Scientist: The target is a YbgC/YbaW family acyl-CoA thioester hydrolase from Fusobacterium, possibly just one domain of it: MFVFNYRIQKDDINYGGHVGNERALLFFQMVRMRFFEFLGVSEMDLGDGNGVIQKNAFVEYNRELFLNDTISIKIVNIEFSKLSFNIKYEIYNESNEKVINGSTLLVCFDYSNRKVKKLPDSFKEKVLKLA

The starting binder is a nanobody, numbered sequentially along its chain: QVQLQESGGGLVQAGGSLRLSCAASGITIKNNGIAWYRQTPGKQRERIAIIAFVGGIDYVDSVKGRFTISRDDAKNTMYLQMNSLIPEDTAVYYCNLAIFIDGRATNFWGRGTQVTVSS

Computed backbone of the complex, before any changes:
């Protein structure tokens, strides 16, 4: 698995005193951006000059999070299709309890021509060769 | 602490089969990348089979179609089924588990098991 450890900040907290629901997508983005950086790519360029757009997301909330909680944000699986890939996430607290899980469907996208494109074989190979 | 322990190595005649096992303790193999490597004297350790943490399976060409990597998450054990063995498969075989934490790869290794294929 690919893991990013994060401590909950004041900006993550809503006025109800817990982590805002929208923050789950930001946590997914944090680990995804670090994953892309580790592979030497970005959301704007998967290695062939084409990037990604997010088509959908799924989020399930299992436990609340509060200021200064430490979480482990994990990529636990990636499912490939011809034009897209679905990243699956799990987030755990310090007690190793699952607090959030979900997914993001990312579609390969040519920003210059604003068209969906085939996923680069080089990117897929980089991901599949990670142990 | 994390420990990986290989078993199932030994001497086998060419054309024969072996099944290597690697039991993990101190860490679960579920959702982690697992691999088998081999090393002959004077050469660098070579990754020959992998199940990536994302589920993709790959082999080097020299073993493709003959070797099969698998895992049993309930037993916390990974396997390498080796069929149609040839003398060139003679090596020390290592199991490997990889974790990627905060942009860093951490690898865990077994001690290795000798496989010797006689002609």
């Amino acid at each position: 698995m690919f893991v990013f450890n994060y401590r909950i900040q004041k900006d993550d907290i809503n006025y109800g005193g817990h982590v805002g629901n929208e923050r789950a997508l930001l946590f997914f983005q944090m680990v995804r951006m670090r994953f892309f950086e580790f592979l030497g790519v970005s959301e704007m360029d998967l290695g062939d000059g084409n990037g990604v757009i997010q088509k959908n997301a799924f989020v399930e909330y299992n436990r609340e999070l509060f200021l200064n909680d430490t979480i482990s944000i994990k990529i636990v699986n990636i499912e490939f299709s011809k034009l897209s890939f679905n990243i699956k996430y799990e987030i755990y607290n310090e007690s190793n309890e699952k607090v959030i899980n979900g997914s993001t469907l990312l579609v390969c996208f040519d920003y210059s021509n604003r068209k969906v494109k085939k996923l680069p074989d080089s990117f897929k190979e980089k991901v599949l060769k990670l142990a | 602490q994390v420990q990986l322990q290989e078993s199932g190595g030994g001497l086998v005649q060419a054309g024969g089969s072996l099944r290597l096992s690697c039991a993990a303790s101190g860490i679960t193999i579920k959702n982690n990348g697992i691999a088998w490597y081999r090393q002959t004297p004077g050469k660098q350790r070579e990754r020959i089979a992998i199940i990536a943490f994302v589920g993709g399976i790959d082999y080097v060409d020299s073993v493709k179609g003959r070797f099969t990597i698998s895992r049993d998450d309930a037993k916390n054990t990974m396997y390498l089924q080796m069929n149609s063995l040839i003398p060139e498969d003679t090596a020390v075989y290592y199991c490997n588990l990889a974790i990627f934490i905060d942009g860093r790869a951490t690898n865990f290794w077994g001690r290795g098991t000798q496989v010797t294929v006689s002609s």

Colleague: All structures and effects here are computed, and none is measured in an experiment.

Scientist: The first step is Gly103Ser in the binder's CDR3, where glycine grazes the target's Phe2 and Phe38. What happens?

Colleague: Predicted affinity increases, and Ser103 enters the running best. Serine keeps both light contacts and also brushes the target's Arg34. These are too faint to explain much, though replacing flexible glycine may steady the loop.

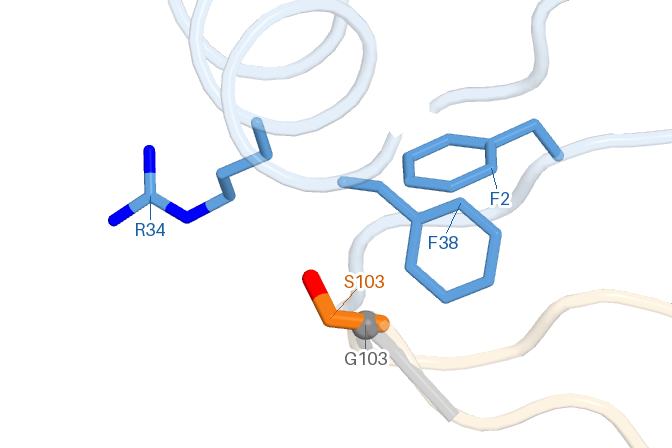
Gly103Ser near the target's Phe2, Arg34 and Phe38, with the old side chain gray, the new one orange and target residues blue. Dashes in these pictures mark polar contacts in a single prediction; the description keeps to bonds found in a majority of the models.

Scientist: In CDR2, the binder's Ala52 rests against the target's Leu128. What does Ala52Leu do?

Colleague: It brings a large decrease in predicted affinity, so alanine stays. The variant has no reliable pose from which to read contacts. Probably the space beside this target helix fits a methyl group but not leucine's extra bulk.

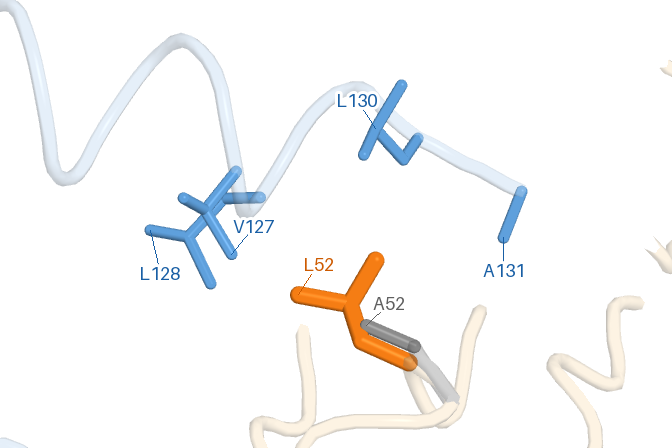
Ala52Leu with the target's Val127, Leu128, Leu130 and Ala131.

Scientist: Asn32, in CDR1, hydrogen-bonds to the backbone of the target's Met1. How about Asn32Gln?

Colleague: Predicted affinity decreases, and the binder's placement becomes uncertain. Glutamine carries the same amide one carbon farther out, which may make the bond harder to form in this particular design. We keep asparagine.

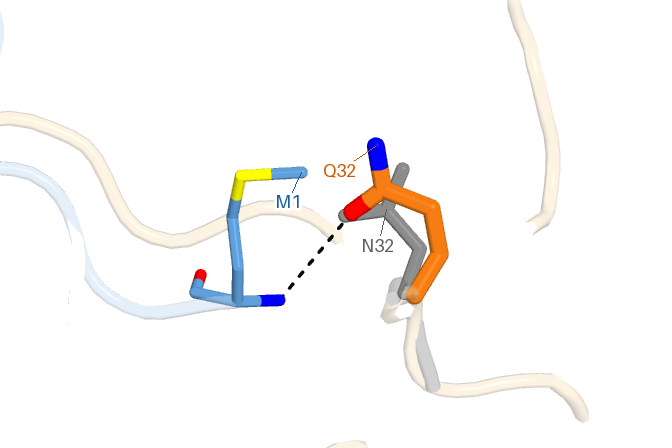
Asn32Gln beside the target's Met1.

Scientist: Its neighbor Asn31 makes a backbone-to-backbone hydrogen bond with the target's Met1 and lies against Val76. And Asn31Tyr?

Colleague: With tyrosine, predicted affinity decreases, so the change is dropped. No dependable pose emerges. A rigid aromatic ring may be awkward to accommodate beside the target strand carrying Val76.

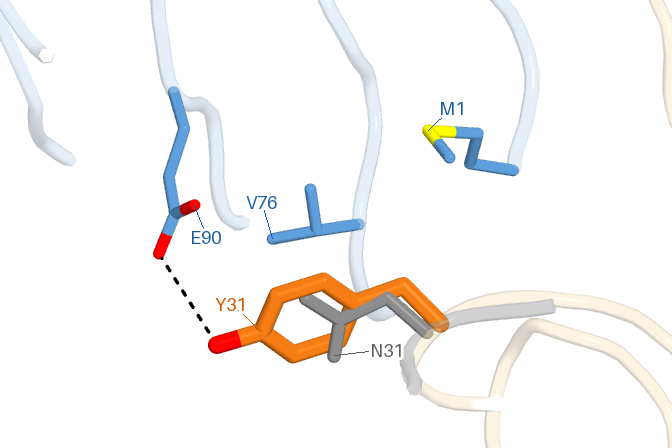
Asn31Tyr with the target's Met1, Val76 and Glu90.

Scientist: The binder's Ser103 lightly touches the target's Phe2, Arg34 and Phe38. What comes of Ser103Val?

Colleague: A decrease in predicted affinity, with no settled binding arrangement. Valine branches right next to the backbone and lacks the hydroxyl, so it may crowd the site or disfavor the loop's shape. Serine remains, ahead of both glycine and valine.

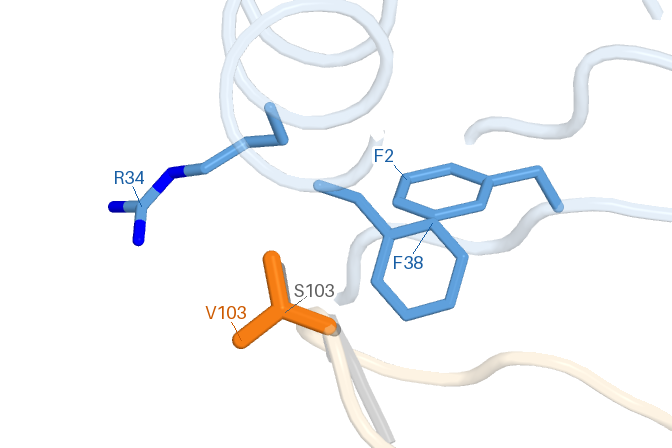
Ser103Val near the target's Phe2, Arg34 and Phe38.

Scientist: Gly33 in CDR1 only just reaches the target's Met1 and Ala131. What about Gly33Glu?

Colleague: Predicted affinity decreases sharply, and glycine stays. The complex cannot be modelled with confidence. Glutamate plausibly forces bulk and negative charge into a tight spot near the end of the target chain. A residue with little contact can still matter by leaving room.

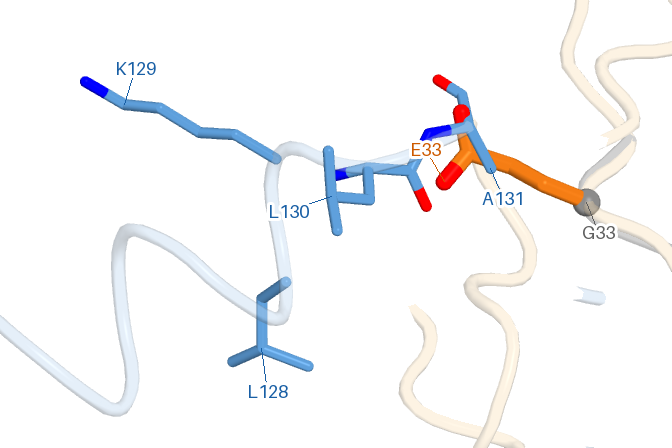
Gly33Glu laid onto the earlier design's pose, with the target's Leu128, Lys129, Leu130 and Ala131.

Scientist: Back at the binder's Asn31, with its backbone bond to the target's Met1 and its contact with Val76, how does Asn31Glu fare?

Colleague: Predicted affinity is essentially unchanged, and Asn31 is retained. Glutamate preserves the Met1 bond, which needs no particular side chain, but loses the Val76 contact. That contact seems dispensable, and a flexible side chain may fit where tyrosine's ring struggles.

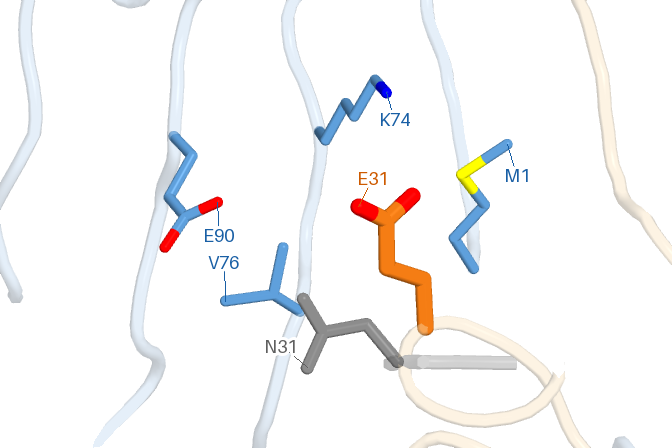
Asn31Glu with the target's Met1, Lys74, Val76 and Glu90.

Scientist: In CDR2, Gly55 skims the target's Asn77. Does Gly55Asn make a difference?

Colleague: Predicted affinity holds about level, so the running best stands. Asparagine also just skims Asn77, while elsewhere the binder's Ile101 loses contact with the target's Val3. Position 55 appears to have room for an amide but no useful partner for it.

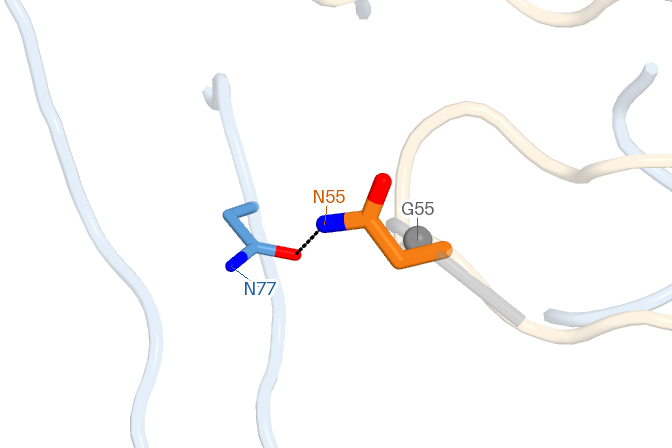
Gly55Asn beside the target's Asn77.

Scientist: The binder's Phe53, also in CDR2, nestles among the target's Met1, Phe35, Ile75 and Leu130. What follows from Phe53Met?

Colleague: A steep decrease in predicted affinity, and no trustworthy pose. Methionine is hydrophobic too, but its flexible chain probably cannot fill this nonpolar pocket as a broad, flat ring does. Phenylalanine stays.

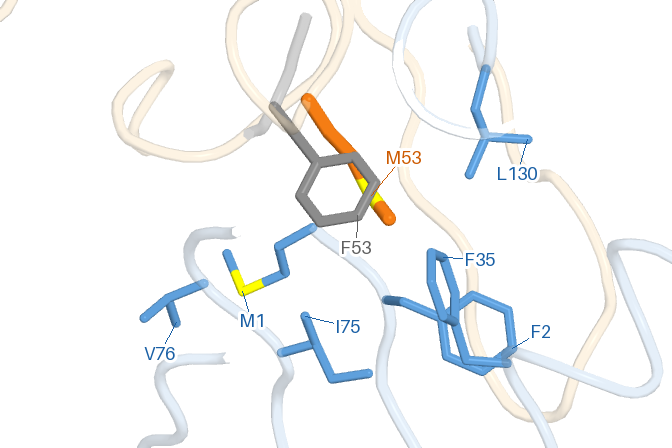
Phe53Met with the target's Met1, Phe2, Phe35, Ile75, Val76 and Leu130.

Scientist: And Phe53Val, replacing the same ring among those four target residues?

Colleague: Again predicted affinity decreases greatly, the pose is unresolved and the change is discarded. Valine is likely too short to span the pocket. Together, the two variants suggest that size and shape matter here beyond hydrophobicity alone.

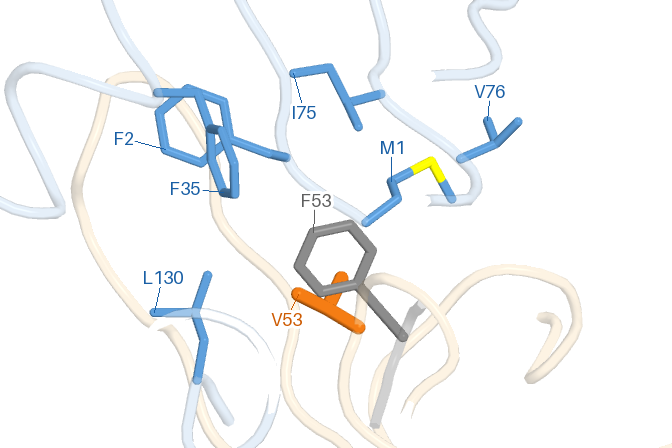
Phe53Val with the target's Met1, Phe2, Phe35, Ile75, Val76 and Leu130.

Scientist: Arg104 in CDR3 has no lasting contact with the target. What is the effect of Arg104Met?

Colleague: Predicted affinity hardly moves, and arginine is kept. Methionine makes no consistent contact either, so the positive charge here seems to matter little to the interface.

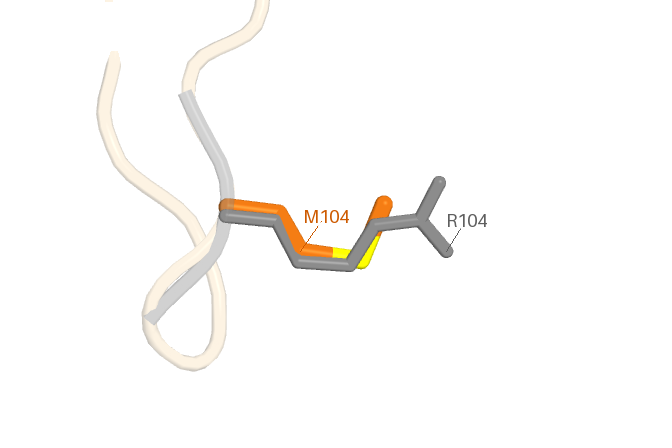
Arg104Met, with no target residue close enough to be drawn.

Scientist: Val54 in CDR2 sits against the target's Ile78 and Val127. What happens with Val54Tyr?

Colleague: Predicted affinity decreases by a wide margin, so valine remains. There is no convincing pose. Valine fits between a target strand and a helix, where a long ring with a polar tip is probably too large.

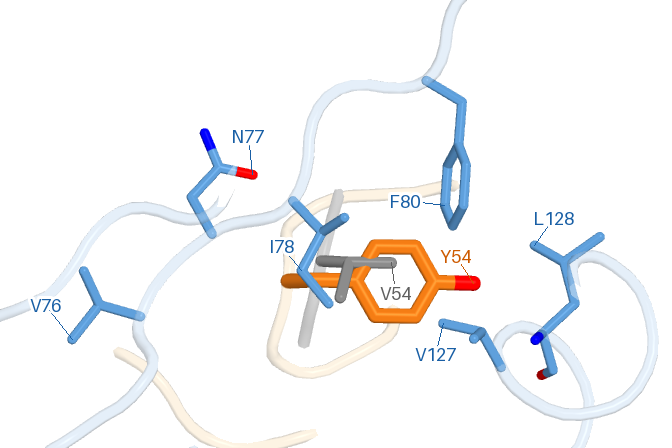
Val54Tyr with the target's Val76, Asn77, Ile78, Phe80, Val127 and Leu128.

Scientist: Returning to the binder's Ala52, against the target's Leu128, how does Ala52Thr do?

Colleague: Predicted affinity decreases, though less than with leucine, and we keep alanine. The placement is again uncertain. The order of alanine, threonine and leucine fits a cramped site where the penalty grows with size.

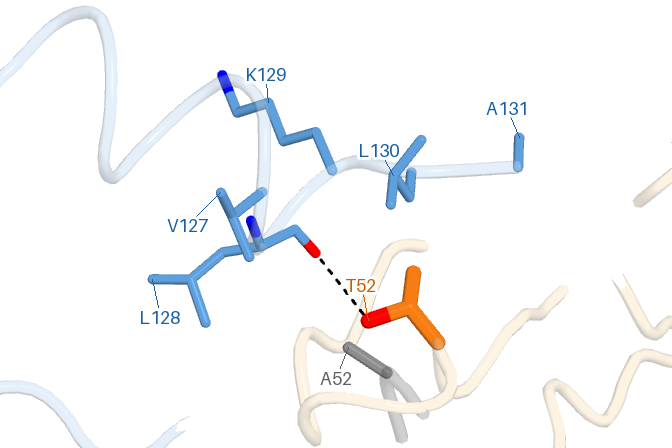
Ala52Thr with the target's Val127, Leu128, Lys129, Leu130 and Ala131.

Scientist: Phe100 in CDR3 forms backbone-to-backbone hydrogen bonds with the target's Met1 and Val3, and its ring meets Phe2, Phe38 and Leu130. What about Phe100Tyr?

Colleague: Here predicted affinity increases, and Tyr100 joins Ser103 in the running best. Tyrosine keeps all those contacts and adds a hydrogen bond to the backbone of the target's Ala131, presumably through its hydroxyl. The binder's Phe53 also gains a backbone bond with the target's Leu130. The benefit likely comes from fastening this end of the target without sacrificing the ring's packing.

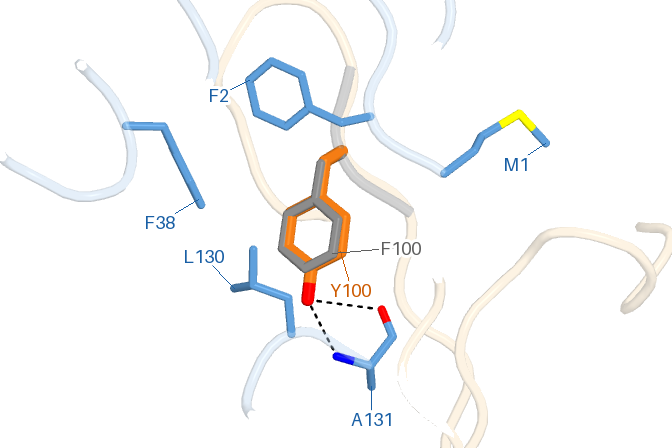
Phe100Tyr with the target's Met1, Phe2, Phe38, Leu130 and Ala131.

Scientist: With Tyr100 in place, the binder's Asn32 still bonds to the backbone of the target's Met1. What does Asn32Gln do now?

Colleague: This time predicted affinity stays about the same, and asparagine is retained. Glutamine makes the Met1 bond, and the backbone of the binder's Val54 gains a hydrogen bond to the target's Asn77. Perhaps the interface with Tyr100 is steady enough to accommodate the longer side chain. A change's effect can depend on the rest of the design.

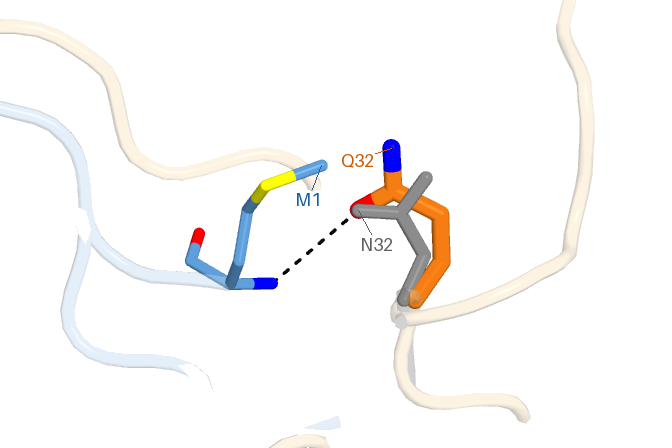
Asn32Gln and the target's Met1.

Scientist: The binder's Ile34, at the edge of CDR1, makes only glancing contact with the target's Ala131. How does Ile34Phe turn out?

Colleague: It gives an increase in predicted affinity, and Phe34 is carried into the running best. The ring still only grazes Ala131. The bond from the binder's Val54 to the target's Asn77 appears, but it also appeared in the previous step without benefit, so the contacts leave the gain unexplained. Phenylalanine might support the loops from within the nanobody.

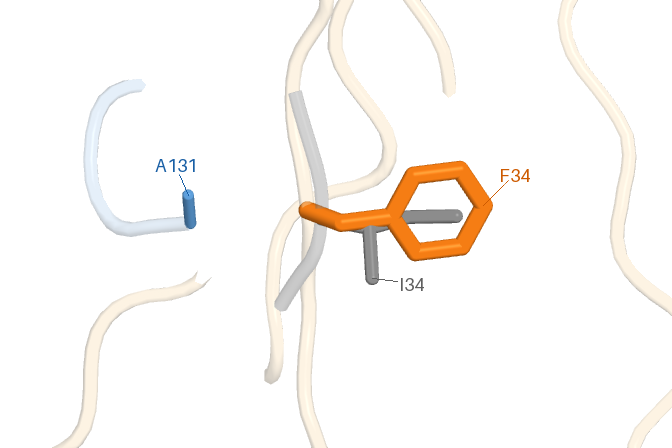
Ile34Phe near the target's Ala131.

Scientist: In this design, the binder's Asn31 has its backbone bond to the target's Met1. What about Asn31Ser?

Colleague: There is no appreciable change in predicted affinity, so Asn31 stays. Serine loses the Met1 bond and rests against the target's Val76 instead. The two contacts may offset each other, or neither may contribute much.

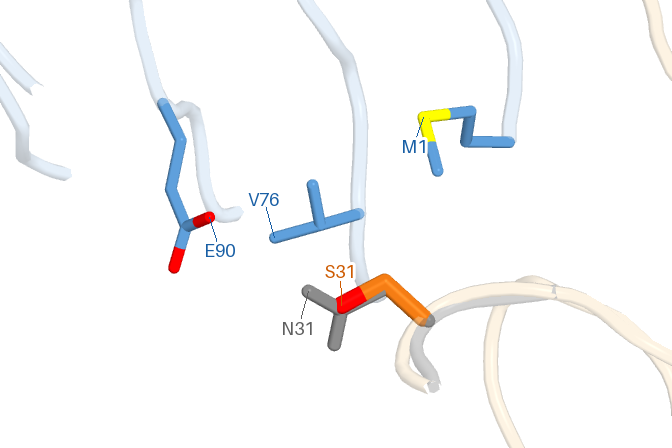
Asn31Ser with the target's Met1, Val76 and Glu90.

Scientist: Which design is best overall?

Colleague: The one combining Gly103Ser, Phe100Tyr and Ile34Phe. Its predicted affinity shows a large increase over the start, although the modelled interface is only moderately certain. Its sequence is: QVQLQESGGGLVQAGGSLRLSCAASGITIKNNGFAWYRQTPGKQRERIAIIAFVGGIDYVDSVKGRFTISRDDAKNTMYLQMNSLIPEDTAVYYCNLAIYIDSRATNFWGRGTQVTVSS

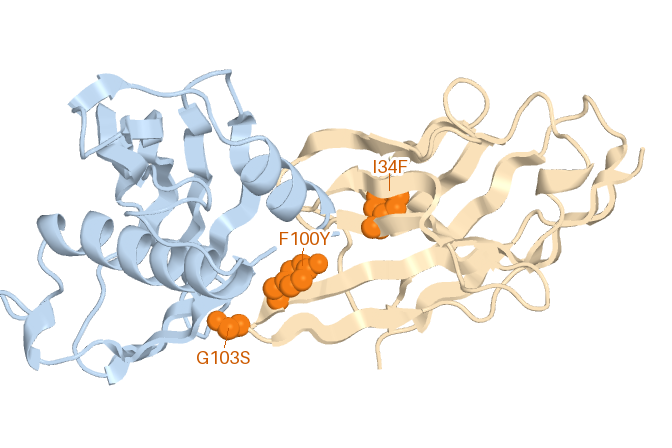
The whole final complex, with the target pale blue, the binder pale orange and the side chains that differ from the start as orange spheres.

Scientist: So what does this target want from a binder?

Colleague: The predictions favor a binder that grips both ends of the target chain shown and fills the nonpolar patch beside them. Two binder rings carry much of that interface. Phe53 occupies the pocket formed by the target's Met1, Phe2, Phe35, Ile75 and Leu130. Tyr100 lies against the target's Phe2, Phe38 and Leu130 while bonding to Met1, Val3 and Ala131.

Around these rings, the favored binder residues are compact: Gly33, Ala52, Val54 and Ser103. Phenylalanine is preferred to isoleucine at binder position 34, and an amide at 32 reaches the target's Met1 backbone. The binder's Asp102 bonds to the target's Val3 and Asn5, and its framework Arg47 to Lys129, but neither is varied, so their importance is untested. Binder positions 31, 55 and 104 accept some changes without predicted gain.

The predictions argue against trading the binder's Phe53 ring for an aliphatic side chain, and against tyrosine at 31 or valine at 103. They also warn strongly against adding bulk at 33, 52 or 54, where the fit appears to leave little room.